# Sequence edits to a minibinder against a DUF5655 domain-containing protein

The target was a DUF5655 domain-containing protein from Nonomuraea.

Target sequence: MDSWTVERHLDGKSAEVVGLYHRFIELAEGCGPFGYAVSKSAIVLKGTRRGFAGVVPGATGLKGFFDLRREVSDRRISRCDPYTKRLFVAQWSVSSAGDLDDEFAGWLREAYAVGQGAHLQGPPLR

Starting minibinder sequence: QEEEEEEEEVEAAADKFLRTFGVSSGSRSRVKRLLREKMRADGSLLAAEFFSPDFLLDLRRSFVAEARRRRQ

Predicted starting complex, target first:
């Protein structure tokens, strides 16, 4: 059984990518407490009800996903697909600190609310 | 509503698994049970993970291992 950790995902990555990862985590910490579930495929952030975001450090930036209650469209979003009646999965990428702006932080906050179960408190989106 | 949402996630992931590996629909309930076990361990990471080959291959390993035990 392979043991994957945040450090293993960051091993060999540039200082810029490591910095981007830490900036991403700072934004997530700003939303409130959360846990980690780290696998080979991603560093996943967990709320009290479910995982809400994943991040994969790469050679030149970060890739990841958010579980969101709405569809989003942006140059940083490569796909945004329906997943359940209540959720979409947005796949994103960022390559510079400027990509981690207030709008990105807003998406992360929305994902965090899903991690806390906000999507279960209302009617299905579709 | 919580159970309905979880069931939708399990169904989507099971469909992906069965199609990806050509597994008979008769094994669907076993696949769903294994998925629920992994979802509980991973805190419902399934939305993100069922697009991941690593997750699907790990699920397949669990599926194969269980099938071998049942034959004993």
């Amino acid at each position: 059984m392979d043991s994957w950790t945040v450090e293993r995902h960051l091993d060999g990555k540039s200082a810029e990518v490591v910095g981007l990862y830490h900036r991403f985590i700072e934004l997530a910490e700003g939303c409130g407490p959360f846990g980690y579930a780290v696998s080979k495929s991603a560093i996943v952030l967990k709320g009290t009800r479910r995982g809400f975001a994943g991040v994969v450090p790469g050679a030149t930036g970060l890739k990841g996903f958010f579980d969101l209650r709405r569809e989003v469209s942006d140059r940083r979003i490569s796909r945004c697909d329906p997943y359940t009646k209540r959720l979409f999965v947005a796949q994103w990428s960022v390559s510079s600190a400027g990509d981690l702006d207030d709008e990105f932080a807003g998406w992360l906050r929305e994902a965090y609310a899903v991690g806390q179960g906000a999507h279960l408190q209302g009617p299905p989106l579709r | 509503q919580e159970e309905e949402e979880e069931e939708e996630e399990v169904e989507a992931a099971a469909d992906k698994f069965l199609r990806t590996f050509g597994v008979s629909s008769g094994s669907r309930s076993r696949v769903k049970r294994l998925l629920r076990e992994k979802m509980r361990a991973d805190g419902s990471l399934l939305a993100a993970e069922f697009f991941s080959p690593d997750f699907l291959l790990d699920l397949r390993r669990s599926f194969v291992a269980e099938a071998r035990r049942r034959r004993q």

All structures and effects on binding described here were computed predictions, and none was measured in the laboratory.

## 1. Glu5Asp

Glu5Asp, in the binder's first helix, was predicted to be neutral relative to the starting design. The edit shortened the side chain by one methylene group and preserved its negative charge. Neither sequence could be placed reliably on the target, so there were no contacts to compare, and the starting design remained the running best.

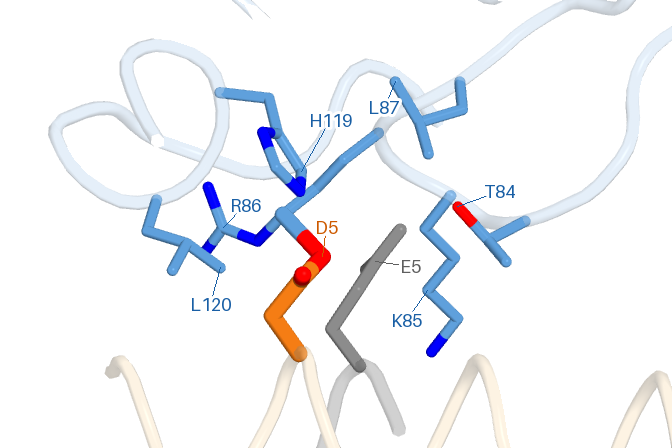
Binder edit Glu5Asp, with the old side chain in gray, the new one in orange, and target residues including Thr84, Lys85 and His119 in blue. Each close-up shows one of several predicted models, with close polar atoms joined by dashes; the text goes by what most predictions agree on, which may be fewer bonds.

## 2. Ser44Glu

The loop edit Ser44Glu left predicted affinity about the same. Exchanging a small hydroxyl side chain for a longer, acidic one did not resolve how the binder sat on the target, and the edit was not retained.

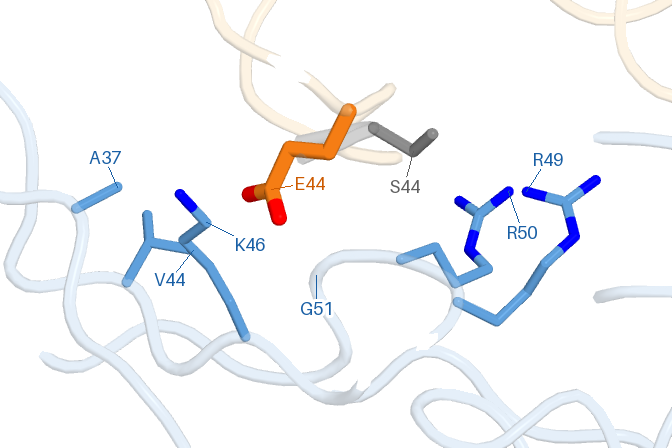
Binder edit Ser44Glu, shown with target residues including Lys46, Arg49 and Arg50.

## 3. Glu9Leu

Glu9Leu, in the first helix, was neither favored nor disfavored by the calculation. Leucine offered a hydrophobic, helix-compatible side chain in place of an acidic one, but the binding mode stayed uncertain. The running best kept Glu9.

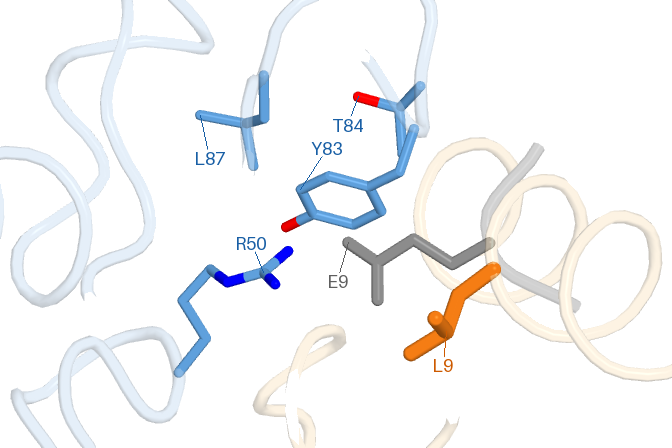
Binder edit Glu9Leu with target Arg50, Tyr83, Thr84 and Leu87.

## 4. Glu8Trp

With Glu8Trp, predicted affinity was lower than for the running best. The edit replaced a flexible, charged side chain on the first helix with a bulky indole. Either the added bulk or the lost carboxylate could have been responsible, but neither design gave dependable contacts from which to judge. The variant was discarded.

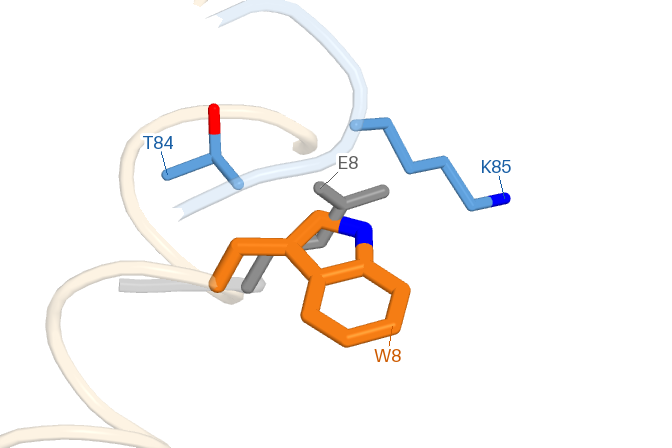
Binder edit Glu8Trp with target Thr84 and Lys85.

## 5. Gly43Glu

Gly43Glu made no appreciable difference to predicted affinity and was not carried forward. Replacing a loop glycine generally narrows the conformations open to the backbone, yet neither that restriction nor the added charge gave the binder a defined position on the target.

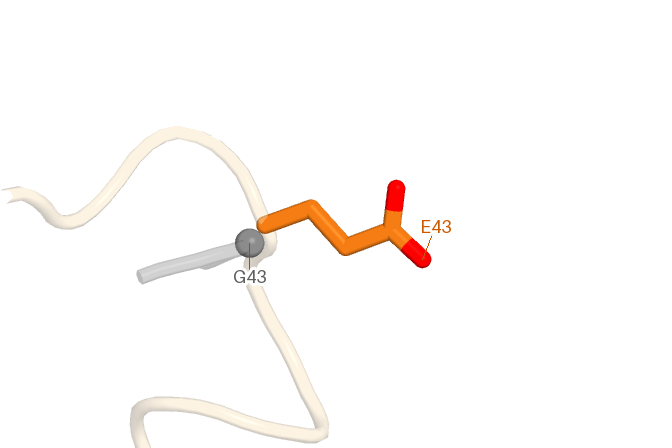
Binder edit Gly43Glu, with the old binder superposed on the new pose and no target residue near enough to be drawn.

## 6. Glu5Arg

The charge reversal Glu5Arg, in the first helix, was predicted to be deleterious and was rejected. No contacts could be assigned before or after the edit. Because aspartate had been tolerated here and arginine was not, a preference for negative charge at binder position 5 was a plausible inference.

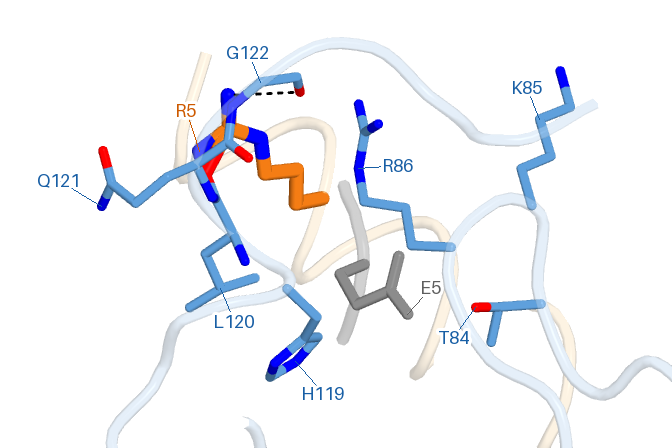
Binder edit Glu5Arg, shown with target residues including Lys85, Arg86, His119 and Leu120.

## 7. Gly43Leu

Gly43Leu was predicted to be neutral, and the running best was unchanged. The arrangement of the complex was again unresolved. As glutamate and leucine behaved alike, this loop position appeared fairly indifferent to side-chain chemistry in the starting design.

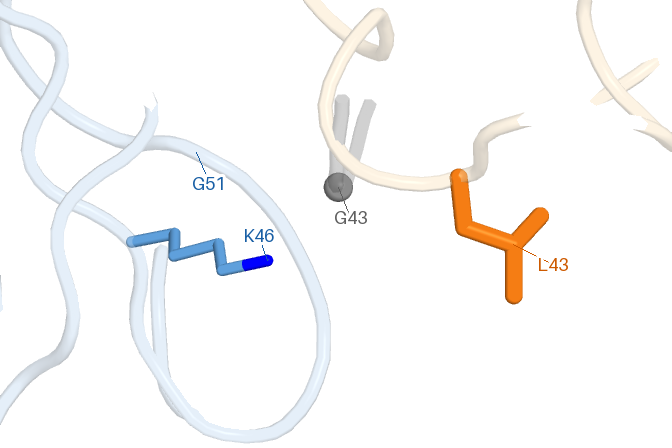
Binder edit Gly43Leu with target Lys46 and Gly51.

## 8. Glu4Thr

After Glu4Thr, near the start of the first helix, predicted affinity was essentially unchanged. Threonine removed a negative charge and introduced a β-branched side chain, which is usually less suited to a helix. The binder still had no reliable placement, and the edit was dropped.

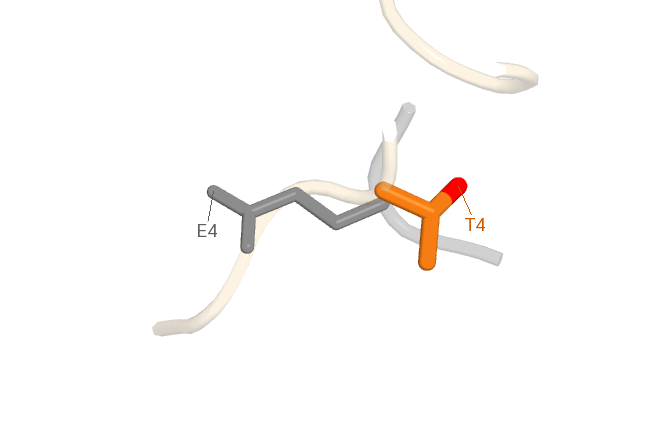
Binder edit Glu4Thr, with the old binder overlaid on the new pose and no target residue within drawing distance.

## 9. Ala47Arg

For the loop edit Ala47Arg, the calculation showed no clear preference over the running best. Whereas Ala47 had no assignable contacts, Arg47 lay against target Val44 and formed a hydrogen bond from its backbone to target Tyr83. That bond did not directly involve the guanidinium group, and the appearance of contacts brought no overall predicted gain. The starting design remained the running best.

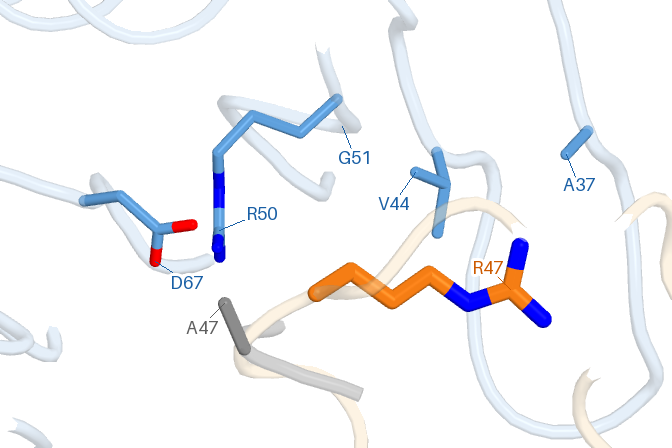
Binder edit Ala47Arg, with the old binder superposed on the new pose and target residues including Val44, Arg50 and Asp67.

## 10. Glu8Leu

Glu8Leu was disfavored by the calculation and was not kept. The complex was too uncertain for contacts to explain the result. Two hydrophobic replacements of different size, leucine and tryptophan, had now both been deleterious at this helical position, which suggested that loss of the glutamate mattered more than bulk alone.

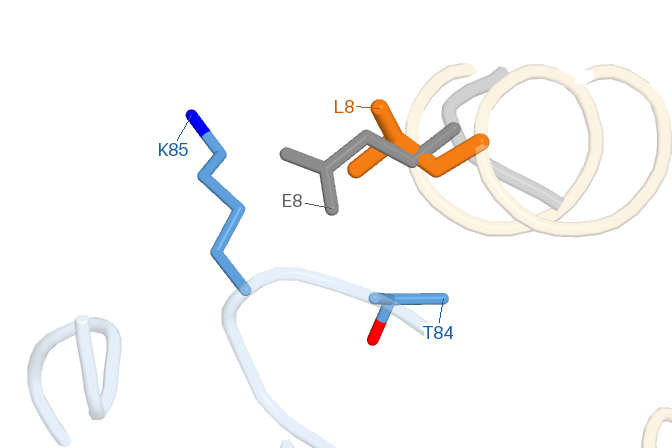
Binder edit Glu8Leu with target Thr84 and Lys85.

## 11. Glu6Lys + Ala47Ser + Ala48Gly

With Glu6Lys + Ala47Ser + Ala48Gly, predicted affinity was far higher, and the variant became the running best. The previously unplaced binder now adopted a defined pose. In its loop, Ser47 rested against target Gly51 and Phe65 and made a backbone hydrogen bond to target Tyr83, while the backbone of Gly48 bonded to target Asp67. Lys6, in the first helix, had no persistent partner on the target.

A small serine followed by a flexible glycine may have let the loop approach closely enough to use its main chain for recognition. Lys6 could also have helped indirectly by easing repulsion within a very acidic helix. The edits were not tested separately, so none could be credited alone, and all three were carried forward.

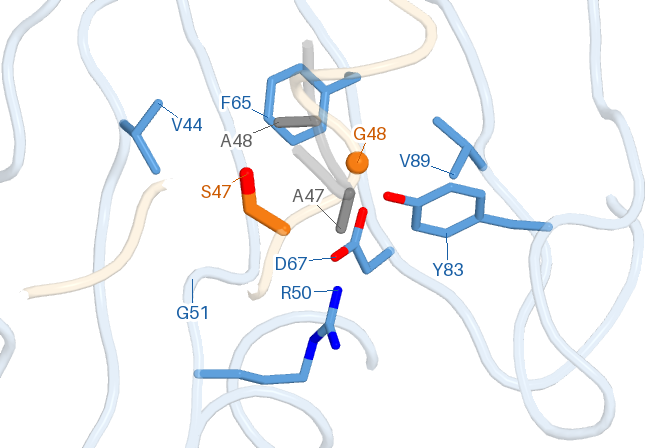
Binder edits Ala47Ser + Ala48Gly, with the old binder overlaid on the new pose and target residues including Gly51, Phe65, Asp67 and Tyr83.

## 12. Glu2Asp + Glu8Arg + Phe55Leu

Glu2Asp + Glu8Arg + Phe55Leu caused the modelled interface to deteriorate sharply, and the variant was rejected. In the running best, binder Glu2 lay against target Arg49, and binder Glu8 contacted target Thr84 and Lys85, accepting a hydrogen bond from the Lys85 backbone. Phe55, in the binder's third helix, only grazed target Ser41.

After the edits, the binder could no longer be positioned reliably. Arginine could not accept the hydrogen bond and would have brought positive charge near a target lysine. This made Glu8Arg a likely contributor, in line with the earlier losses at that position, although effects of the other two edits could not be excluded.

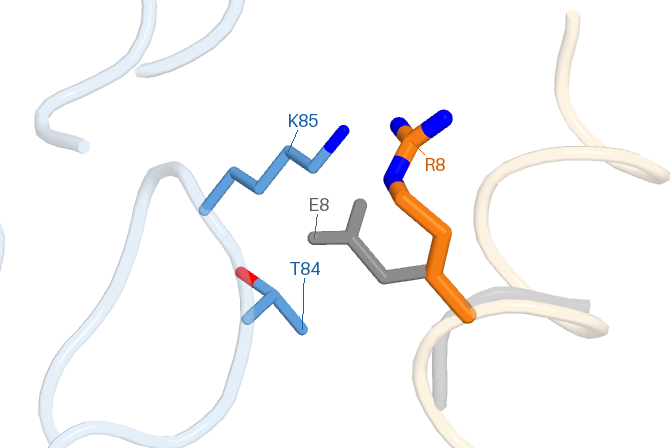
Binder edit Glu8Arg with target Thr84 and Lys85, the variant being superposed on the earlier design's pose.

## 13. Leu45Val

The loop edit Leu45Val was predicted to be beneficial and entered the running best. Leu45 had made no consistent contact, whereas Val45 settled against target Ala37 and Lys46. Elsewhere, binder Glu9 gained a contact with target Thr84. The shorter, β-branched side chain may have fitted better against the alanine methyl group and the aliphatic part of the lysine, perhaps also adjusting how the first helix was seated.

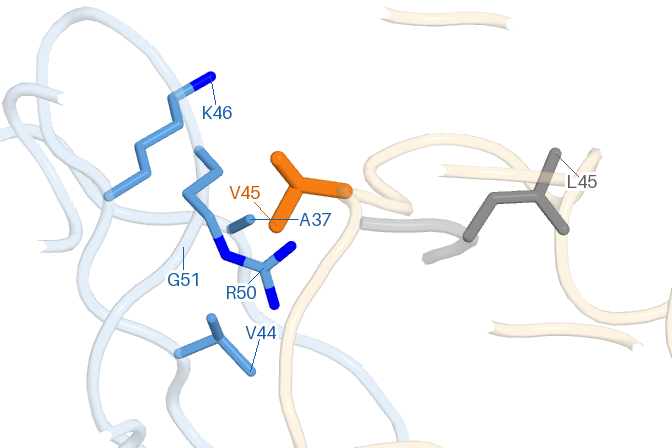
Binder edit Leu45Val, with the old binder laid over the new pose and target residues including Ala37, Val44 and Lys46.

## 14. Phe51Met

On introduction of Phe51Met, further along the loop, the modelled interface improved. Phe51 had contacted target Asp81, Tyr83 and Val89. Met51 kept the tyrosine and valine contacts but no longer met the aspartate, and binder Gln1 newly touched target Leu120. A flexible thioether side chain may have matched this hydrophobic patch without holding an aromatic ring against a carboxylate. The variant became the running best.

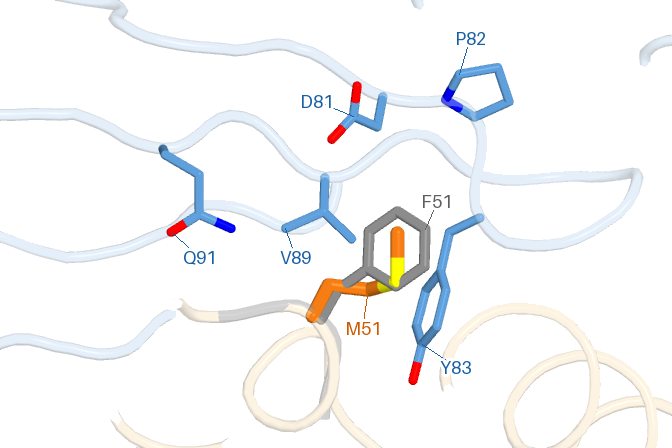
Binder edit Phe51Met, shown with target residues including Asp81, Tyr83 and Val89.

## 15. Glu9Met + Asp42Asn + Asp54Tyr

The combination Glu9Met + Asp42Asn + Asp54Tyr was predicted to be neutral and was not adopted. In the first helix, Glu9 had formed a salt bridge with target Arg50 and a hydrogen bond with target Tyr83, while lying against Tyr83 and Thr84. Met9 retained only the packing with Tyr83. In the second helix, Asn42 touched target Ser39 as Asp42 had done. In the third, Tyr54 exchanged the aspartate's salt bridge to target Lys63 for packing against target Ser41, Val56 and Lys63.

Binder Glu4 also gained a salt bridge with target Lys85. The new interactions may have offset those lost, but the individual contributions could not be separated.

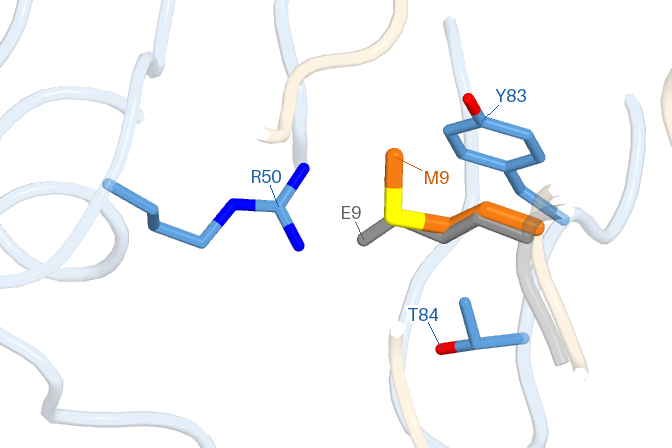
Binder edit Glu9Met with target Arg50, Tyr83 and Thr84.

## 16. Glu8Arg + Ala12Val + Ser52Asp

Glu8Arg + Ala12Val + Ser52Asp was strongly disfavored by the calculation, leaving the running best unchanged. Beforehand, binder Glu8 had contacted target Thr84 and Lys85 and hydrogen-bonded to the latter's backbone. Ala12, one helical turn away, had rested on target Tyr83, and the binder's loop residue Ser52 had brushed target Gln91.

The variant had no well-defined binding mode. Valine may have crowded the tyrosine, and the added aspartate may also have been costly. However, both variants containing Glu8Arg lost their pose, which pointed to that edit without isolating it.

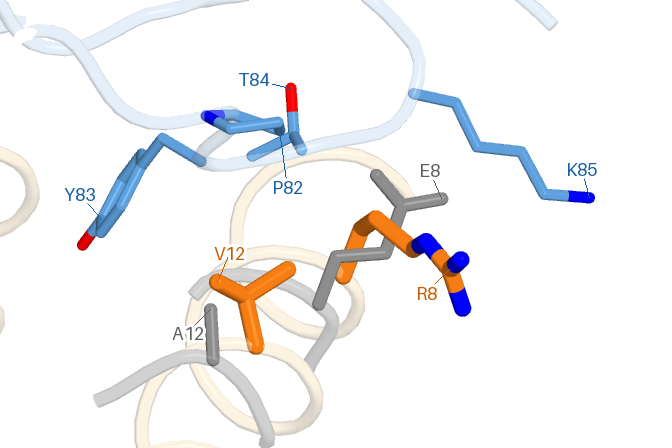
Binder edits Glu8Arg + Ala12Val with target Pro82, Tyr83, Thr84 and Lys85.

## 17. Asp42Met

Asp42Met, in the second helix, gave higher predicted affinity and was carried forward. Asp42 had lain against target Ser39, whereas Met42 made only glancing contact with target Ser39 and Ser41, so its own contacts did not explain the gain. Binder Glu49, however, acquired a contact with target Ala42. The benefit may have been indirect, arising from methionine's greater helix propensity or from a small shift of the adjoining loop.

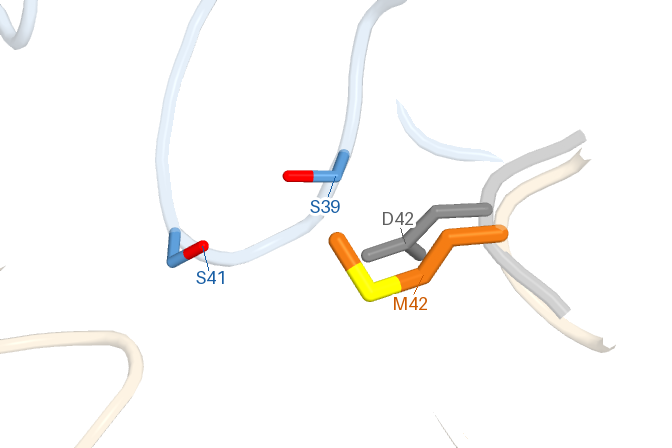
Binder edit Asp42Met with target Ser39 and Ser41.

## 18. Glu2Gln

With Glu2Gln, the modelled interface neither improved nor deteriorated appreciably. Glu2, at the start of the first helix, had rested against target Arg49, which the uncharged Gln2 only skimmed. This contact therefore seemed to contribute little, and the edit was not retained.

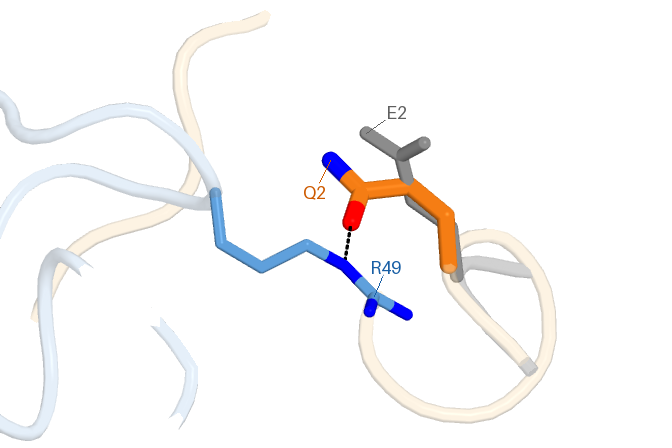
Binder edit Glu2Gln with target Arg49.

## Final design and interface preferences

The overall best design was variant 17, which carried Glu6Lys + Asp42Met + Leu45Val + Ala47Ser + Ala48Gly + Phe51Met. Its predicted affinity was far higher than that of the starting design, and its interface was modelled with confidence.

Final minibinder sequence: QEEEEKEEEVEAAADKFLRTFGVSSGSRSRVKRLLREKMRAMGSVLSGEFMSPDFLLDLRRSFVAEARRRRQ

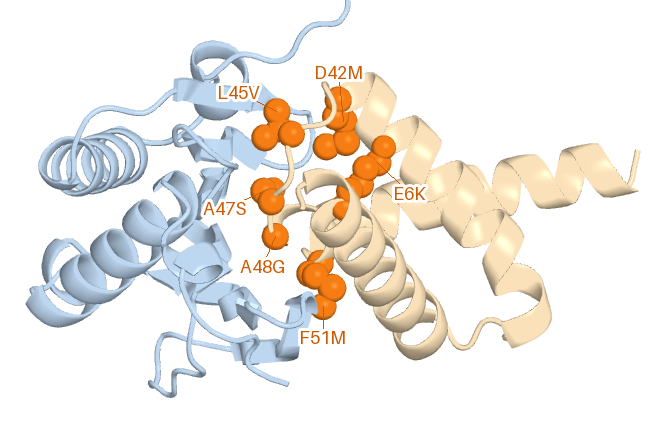
The whole final complex, with the target in pale blue, the binder in pale orange, and side chains that differ from the start as orange spheres.

The predictions favored a binder loop that lay close to the target and bonded through its main chain. The backbones of binder Leu46, Ser47 and Gly48 engaged target Gly51, Tyr83 and Asp67, respectively, although the serine and glycine were only introduced together with Lys6. On either side, moderately sized hydrophobic residues were preferred: valine over leucine at position 45, against target Ala37 and Lys46, and methionine over phenylalanine at position 51, against target Tyr83 and Val89. Binder Glu49 added hydrogen bonds to target Ser39 and Ser41. Just before the loop, methionine was favored over aspartate at position 42 despite little direct contact.

On the helices, the favored design presented acidic side chains to a largely basic surface. Binder Glu5 paired with target Arg49 and Arg50 and hydrogen-bonded to His119, while binder Glu8 engaged the backbone of target Lys85. Binder Glu9, Asp54 and Asp58 formed salt bridges with target Arg50, Lys63 and Lys40, respectively, although the first two were replaced in one combined variant without net cost. Binder Ala12 offered a small side chain to target Tyr83, and binder Lys16 paired with target Asp81.

The predictions argued against hydrophobic residues at binder position 8, against arginine at position 5 and, from combined edits only, against arginine at position 8. Overall, they favored retaining this acidic helix face alongside a close-fitting loop with small residues at its centre.